Researcher: The target is UPF0102 protein AUC69_00115, from Alphaproteobacteria.

Target sequence: MRAARTRAYRRGVFAERLAAALFRLKGYAIVARRYKTPVGEIDLVALRNRSLAFVEVKRRKSQDDAAWTLPTRQRRRIVRAAQYWLASHPEFAGYDMRFDVVLTAPWTWPRHLENAFPV

Starting nanobody, numbered sequentially along the chain: QVQLQESGGGLVQPGGSLRLSCAASGGTFGDATMSWVRQAPGEGREWVSSIVLGPDPPFYADSVKGRFTIARDNVKNTLYLLMDSLKSDDTAVYYCAKFEWIRGKYEPSHWGQGTQVTVSS

The predicted pose of the binder on its target:
Amino acid sequence: MRAARTRAYRRGVFAERLAAALFRLKGYAIVARRYKTPVGEIDLVALRNRSLAFVEVKRRKSQDDAAWTLPTRQRRRIVRAAQYWLASHPEFAGYDMRFDVVLTAPWTWPRHLENAFPV
Amino acid sequence: QVQLQESGGGLVQPGGSLRLSCAASGGTFGDATMSWVRQAPGEGREWVSSIVLGPDPPFYADSVKGRFTIARDNVKNTLYLLMDSLKSDDTAVYYCAKFEWIRGKYEPSHWGQGTQVTVSS
């Protein structure tokens, strides 16, 4: 039980680090990781060209994306978490914002889904 | 247009308490995030606390957590900041702000004029 939980934690941290590296290669600055808000954590907040990307990192068994969805409840939570982040960081007031998803799976390149859902 | 007016500031000794109020007129808070932000002389603005309308819990800066309480009165259309165990570091002008969605951005579009809080021996 403890070994399985530790392995799951390491896989989650590895997936998030991989997503952060992908964003850095695309010219983003990573301004927050695993940021806690009253409604849950934000996996990554990335910045490029006065635009903020609030990134959800999803680990999957394979990269067949036809089955990928993000439930409405989860989307609403992510938007609320971003609102809390923006309120707590007044230096980013007025920046554009979007919601991205990074899909990771074993032995595949990560997939970056820009603007994965609207507000 | 909503207009925000802060009140309740003043001079208080260390360890003292104050209650700040932010009253809305010409509109309501709606479902907007409401925030307290403070600014000490010669410094930038510092976020203090926020509450999103609805059942979400409030959010606090680490520097005030456990000492300050943000609250909203839906009947009076008024935002409060209950400040306990005040320290000299809490000396600042305190502003109330309402966030809005504007052209794909979420930003503090309405600000009060501020209320001075001074904590000194």

Modeller: All structures and binding outcomes here come from computed models of the complex, not from measurements.

Researcher: What does Trp101→Phe do in the binder's CDR3?

Modeller: It is predicted to bind worse than the start. Trp101 lies against the target's Val79, Gln83, Met97 and Val119, a mostly hydrophobic patch. The smaller ring may cover that patch less well, but this design has no reliable modelled placement, so its contacts are unknown.

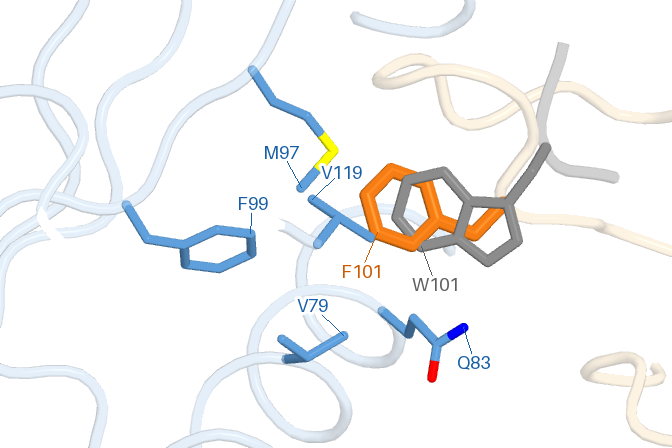
Trp101→Phe, with the old side chain gray, the new one orange, and target Val79, Gln83, Met97, Phe99 and Val119 blue. Only one of the repeated predictions is pictured each time, with dashes for its possible hydrogen bonds; only those that persist from model to model count as bonds in the text.

Researcher: And Phe99→Met, in the same binder loop?

Modeller: Predicted binding is worse. The binder's Phe99 touches Ala87 on a target helix, whereas the methionine version has no dependable pose. A rigid ring may support this contact, or the shape of CDR3, better than a flexible chain.

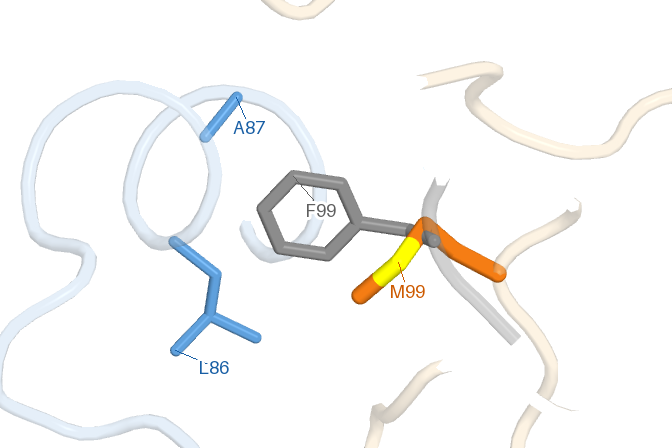
The binder's Phe99→Met beside target Leu86 and Ala87.

Researcher: How does Glu107→His fare, further along CDR3?

Modeller: It is expected to bind worse. Glu107 rests against Gly94 in a target loop. Histidine replaces the negative carboxylate with a mostly neutral ring, but the resulting complex is too uncertain to show why that matters.

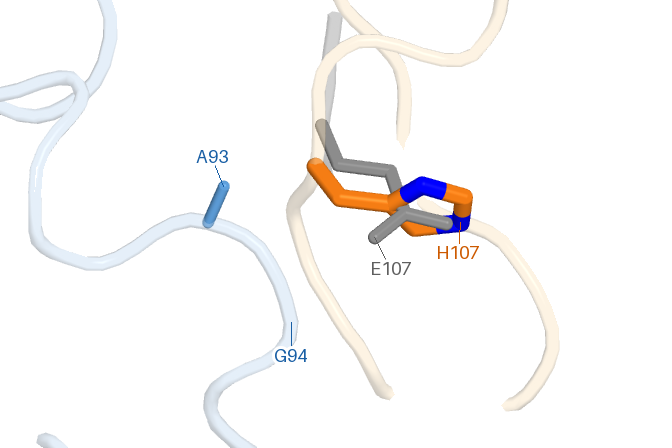
Glu107→His near target Ala93 and Gly94.

Researcher: What about Ser50→Asp in CDR2?

Modeller: That design is predicted to bind far worse. Ser50 only grazes the target's Tyr84 and Ala87, and the aspartate variant cannot be placed with confidence. One possibility is that a charge beside these largely nonpolar side chains loses contact with water without gaining a partner.

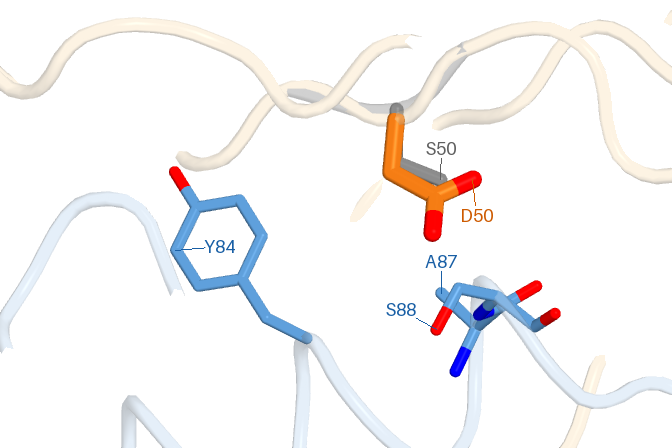
Ser50→Asp laid onto the earlier pose, with target Tyr84, Ala87 and Ser88.

Researcher: What happens with Pro57→Tyr, also in CDR2?

Modeller: It is predicted to bind better and becomes the baseline. Proline touches the target's Pro38 and hydrogen-bonds through its backbone to the target's Tyr84. Tyrosine gives up that bond but lies against both residues, and aromatic rings generally pair well with proline and with each other.

Elsewhere, the binder's Asp31 and Leu53 gain backbone hydrogen bonds to target Arg80, while its framework Trp47 leaves target Ala87 and Ser88. The benefit may therefore come partly from a shift in how the binder sits.

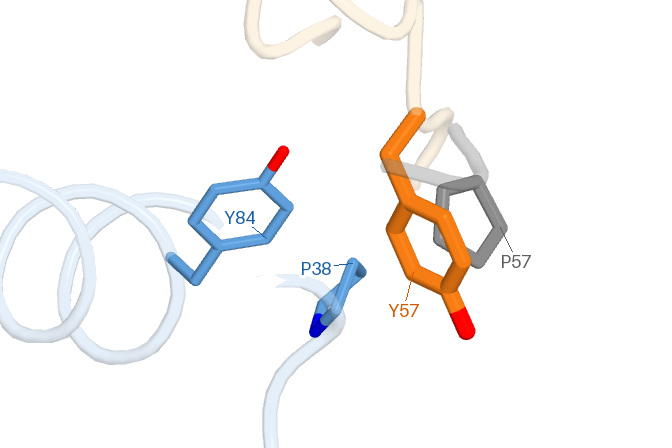
Pro57→Tyr with target Pro38 and Tyr84, the old binder laid onto the new pose.

Researcher: With Tyr57 in place, what does Phe59→Trp do?

Modeller: Modelled binding is far worse. In the baseline, this CDR2 phenylalanine sits against the target helix at Tyr84, Ala87 and Ser88. Tryptophan yields no trustworthy arrangement, so I can only infer that its double ring is too bulky for that spot.

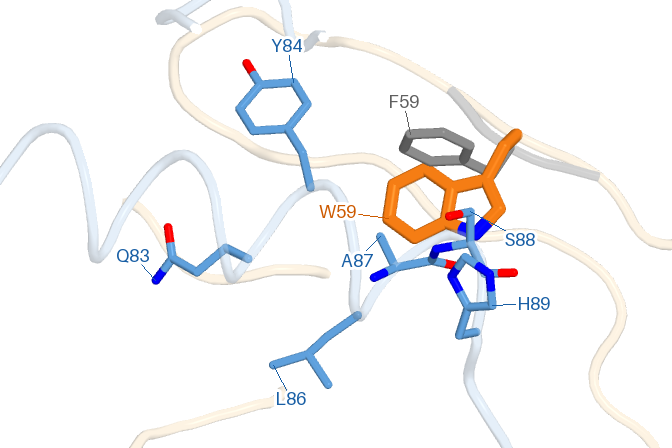
Phe59→Trp laid onto the earlier pose, near target residues including Tyr84, Ala87 and Ser88.

Researcher: And Gly104→Met in CDR3?

Modeller: This design is predicted to bind better, so Met104 joins Tyr57 in the baseline. Glycine offers a backbone-to-backbone hydrogen bond with the target's Met97. Methionine keeps it and extends a side chain to the target's Phe99, Pro118 and Val119. Covering that hydrophobic surface is a plausible source of the gain, though the binder's Asp31, Thr33 and Val52 also pick up contacts with target Gln83.

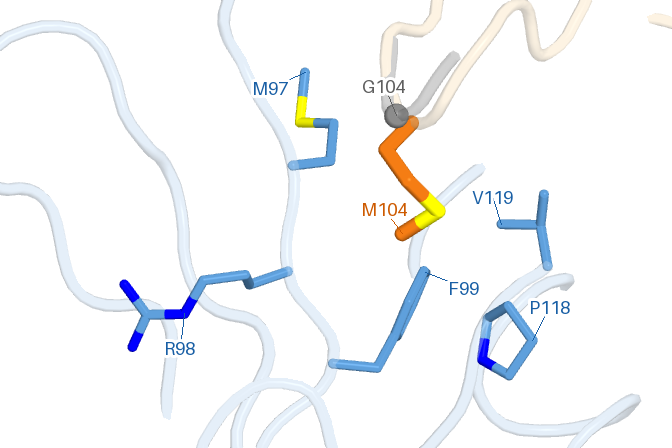
Gly104→Met with target Met97, Arg98, Phe99, Pro118 and Val119.

Researcher: How does Trp101→Phe behave on this baseline?

Modeller: Here too it is predicted to bind worse. Phenylalanine reaches the same target residues as tryptophan, namely Val79, Leu86, Met97, Phe99 and Val119, and adds Gln83. However, the binder's Met104 slips off target Phe99 and Pro118, and its Tyr106 loses a hydrogen bond to Gln83. The larger ring may both fill the patch more fully and keep its CDR3 neighbours in position.

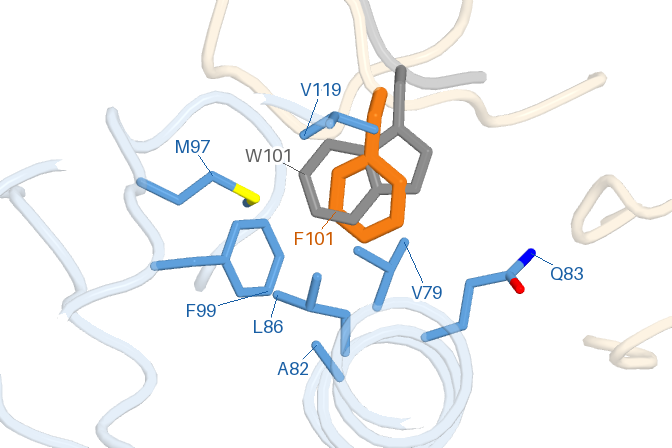
Trp101→Phe among target residues including Val79, Gln83, Leu86, Met97, Phe99 and Val119.

Researcher: What comes of Glu107→Arg?

Modeller: The prediction is for far worse binding. Either side chain merely brushes the target's Gly94, so the local contacts don't explain it. Further away, the binder's Asp31, Thr33 and Val52 lose their contacts with target Gln83. Reversing the charge might alter the loop's shape or the wider electrostatics.

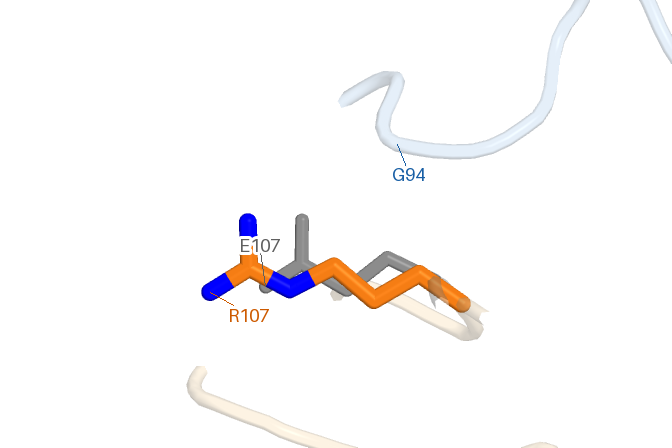
Glu107→Arg beside target Gly94.

Researcher: What about Val52→Gln in CDR2?

Modeller: It is expected to bind far worse. Valine nestles against the target's Gln83 and Tyr84. Glutamine instead touches target Val39 and hydrogen-bonds to the backbone of target Arg80, while the binder's Tyr57 loses contact with Tyr84. A compact nonpolar side chain seems to suit this helix face, and the new hydrogen bond apparently cannot repay the disturbed packing.

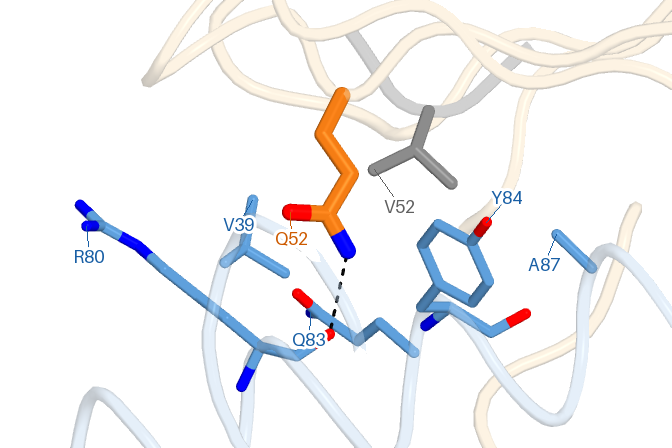
Val52→Gln with target Val39, Arg80, Gln83, Tyr84 and Ala87.

Researcher: How does Met104→Leu compare with the baseline?

Modeller: With leucine, predicted binding is worse. The backbone bond to target Met97 survives, but the side chain no longer meets the target's Phe99, Pro118 or Val119. Leucine is also hydrophobic, so its shorter, branched shape is the likelier problem.

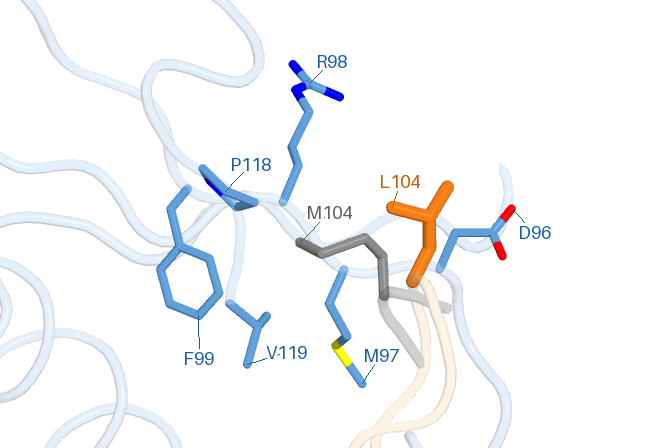
Met104→Leu near target residues including Met97, Phe99, Pro118 and Val119.

Researcher: And Met104→Trp?

Modeller: That is also predicted to bind worse. Tryptophan retains the backbone bond to target Met97, but leans on the target's Asp96 and hydrogen-bonds to it, leaving methionine's hydrophobic partners behind. The polar contact appears to be a poor exchange.

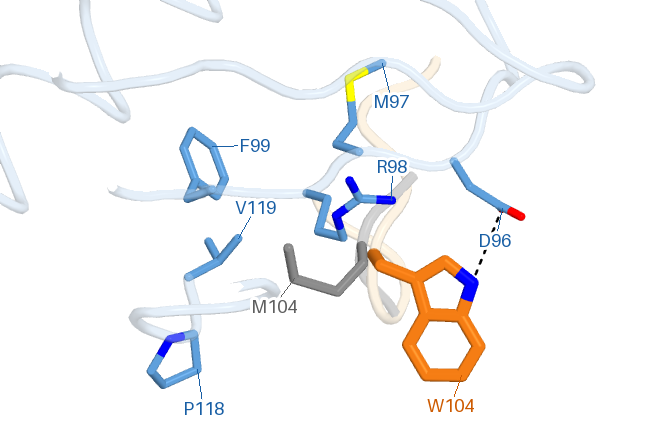
Met104→Trp with target Asp96, Met97, Arg98, Phe99, Pro118 and Val119.

Researcher: What does Met104→Phe give?

Modeller: Worse binding is predicted, and Met104 stays. Phenylalanine preserves the backbone bond to Met97 but misses Phe99, Pro118 and Val119 on the target. Taken with leucine and tryptophan, this suggests that reaching the patch takes a slender, flexible chain, which neither a branch nor a ring supplies.

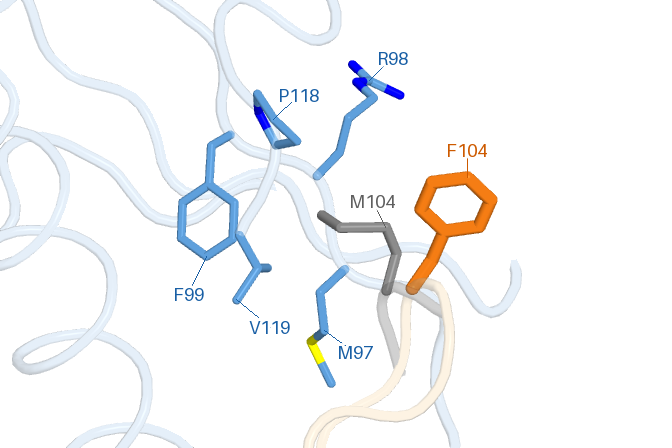
Met104→Phe with target Met97, Arg98, Phe99, Pro118 and Val119.

Researcher: What is the effect of Ala32→Gln in CDR1?

Modeller: The design is modelled to bind worse. Both alanine and glutamine make only marginal contact with the target's Gln83, and the binder's Asp31, Thr33 and Val52 lose their contacts with that residue. The longer side chain may unsettle CDR1, but the contacts give no clear cause.

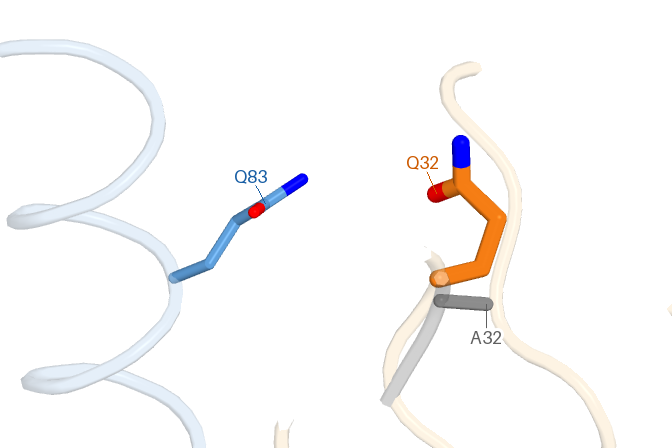
Ala32→Gln beside target Gln83.

Researcher: And Tyr106→Lys in CDR3?

Modeller: Predicted binding is far worse. Tyr106 lies along the target's Gln83 and Leu86, hydrogen-bonds to Gln83, and pairs its backbone with that of target Gly94. With lysine, the binder has no well-defined position on the target. Lysine could in principle make the same backbone bond, so the missing ring and hydroxyl, or the added charge, are more probable causes.

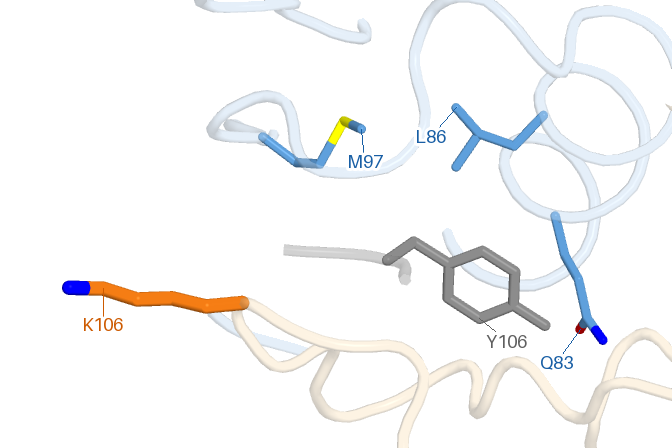
Tyr106→Lys laid onto the earlier pose, with target Gln83, Leu86 and Met97.

Researcher: How does Gly54→Ser fare in CDR2?

Modeller: It is predicted to bind better and is carried into the baseline. Glycine scarcely reaches the target's Arg80, whereas serine hydrogen-bonds to it through its backbone. The binder's Asp31 also gains a salt bridge to Arg80, and its Pro55 meets target Val39. Since serine's bond uses the backbone, the swap may work by favoring a suitable loop shape.

The contacts of binder Asp31, Thr33 and Val52 with target Gln83 disappear here as well, so their loss alone is a doubtful explanation for the earlier setbacks.

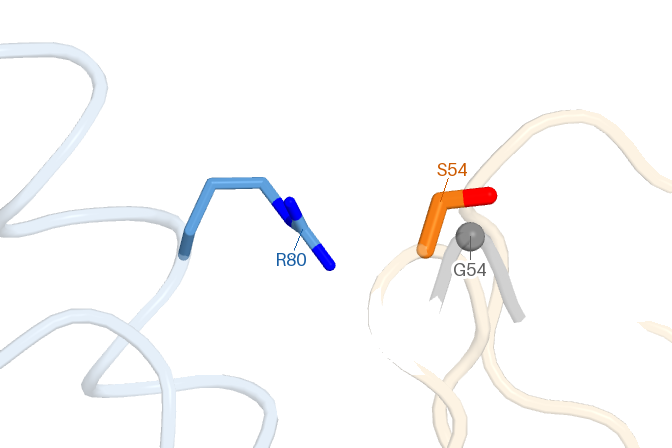
Gly54→Ser beside target Arg80.

Researcher: With Ser54 present, what does Met104→Trp do?

Modeller: Once more it is expected to bind worse. Tryptophan trades methionine's contacts with target Phe99 and Val119 for contact and a hydrogen bond with target Asp96, keeping the backbone bond to Met97. The binder's Lys105 also gains a salt bridge to Asp96. Even together, these polar additions seem not to replace the hydrophobic contact.

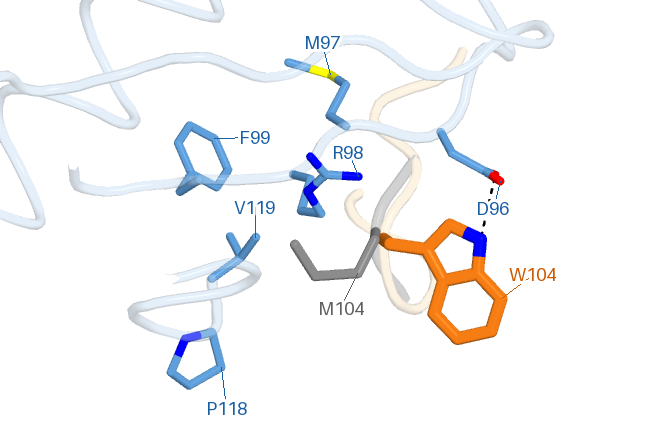
Met104→Trp near target residues including Asp96, Met97, Phe99 and Val119.

Researcher: What about Asp31→Asn in CDR1?

Modeller: It is predicted to bind about as well, and the baseline keeps Asp31. Asparagine still rests against the target's Arg80 but cannot form the salt bridge, and the binder's Lys105 loses its hydrogen bond to the backbone of target Gly94. The salt bridge thus appears to add little, as is common for charge pairs that compete with water.

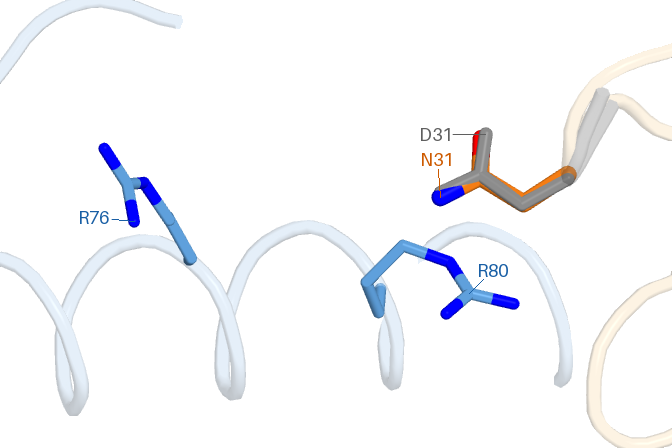
Asp31→Asn with target Arg76 and Arg80.

Researcher: Which design ranks highest overall?

Modeller: The one carrying Gly54→Ser/Pro57→Tyr/Gly104→Met. It is predicted to bind far better than the start, and its interface is modelled with confidence.

Its sequence: QVQLQESGGGLVQPGGSLRLSCAASGGTFGDATMSWVRQAPGEGREWVSSIVLSPDYPFYADSVKGRFTIARDNVKNTLYLLMDSLKSDDTAVYYCAKFEWIRMKYEPSHWGQGTQVTVSS

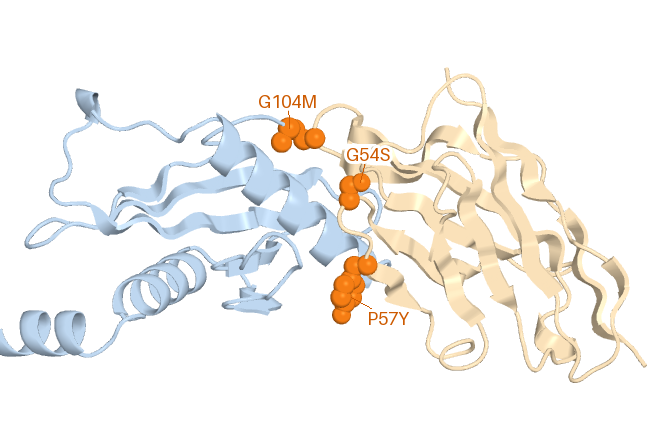
The whole final complex, with the target pale blue, the binder pale orange and the side chains that differ from the start as orange spheres.

Researcher: What does this target want from a binder?

Modeller: The predictions favor a close, largely hydrophobic fit from two loops. In CDR3, that means a broad tryptophan at 101 over the target's Val79, Met97, Phe99 and Val119. Beside it, a flexible methionine at 104 reaches target Phe99 and Val119 while its backbone pairs with Met97. A tyrosine at 106 covers the target's Gln83 and Leu86.

In CDR2, they favor a compact valine at 52 against target Tyr84, tyrosine at 57 against target Pro38 and Tyr84, and a phenylalanine-sized ring at 59 over target Ala87 and Ser88. Serine is preferred to glycine at 54, where the backbone joins that of binder Leu53 in hydrogen-bonding to target Arg80. A negative charge at binder position 31 appears optional.

On the binder, the predictions argue against a smaller ring at 101, a larger one at 59, and leucine or the aromatics tried at 104. They also disfavor aspartate at 50, glutamine at 32 or 52, and lysine at 106, all near the target helix. The binder's Phe99 and Glu107 fare better than their tested replacements despite their modest contacts. Where a swap gains a hydrogen bond by giving up hydrophobic packing, as at 52 and 104, the predictions favor keeping the packing.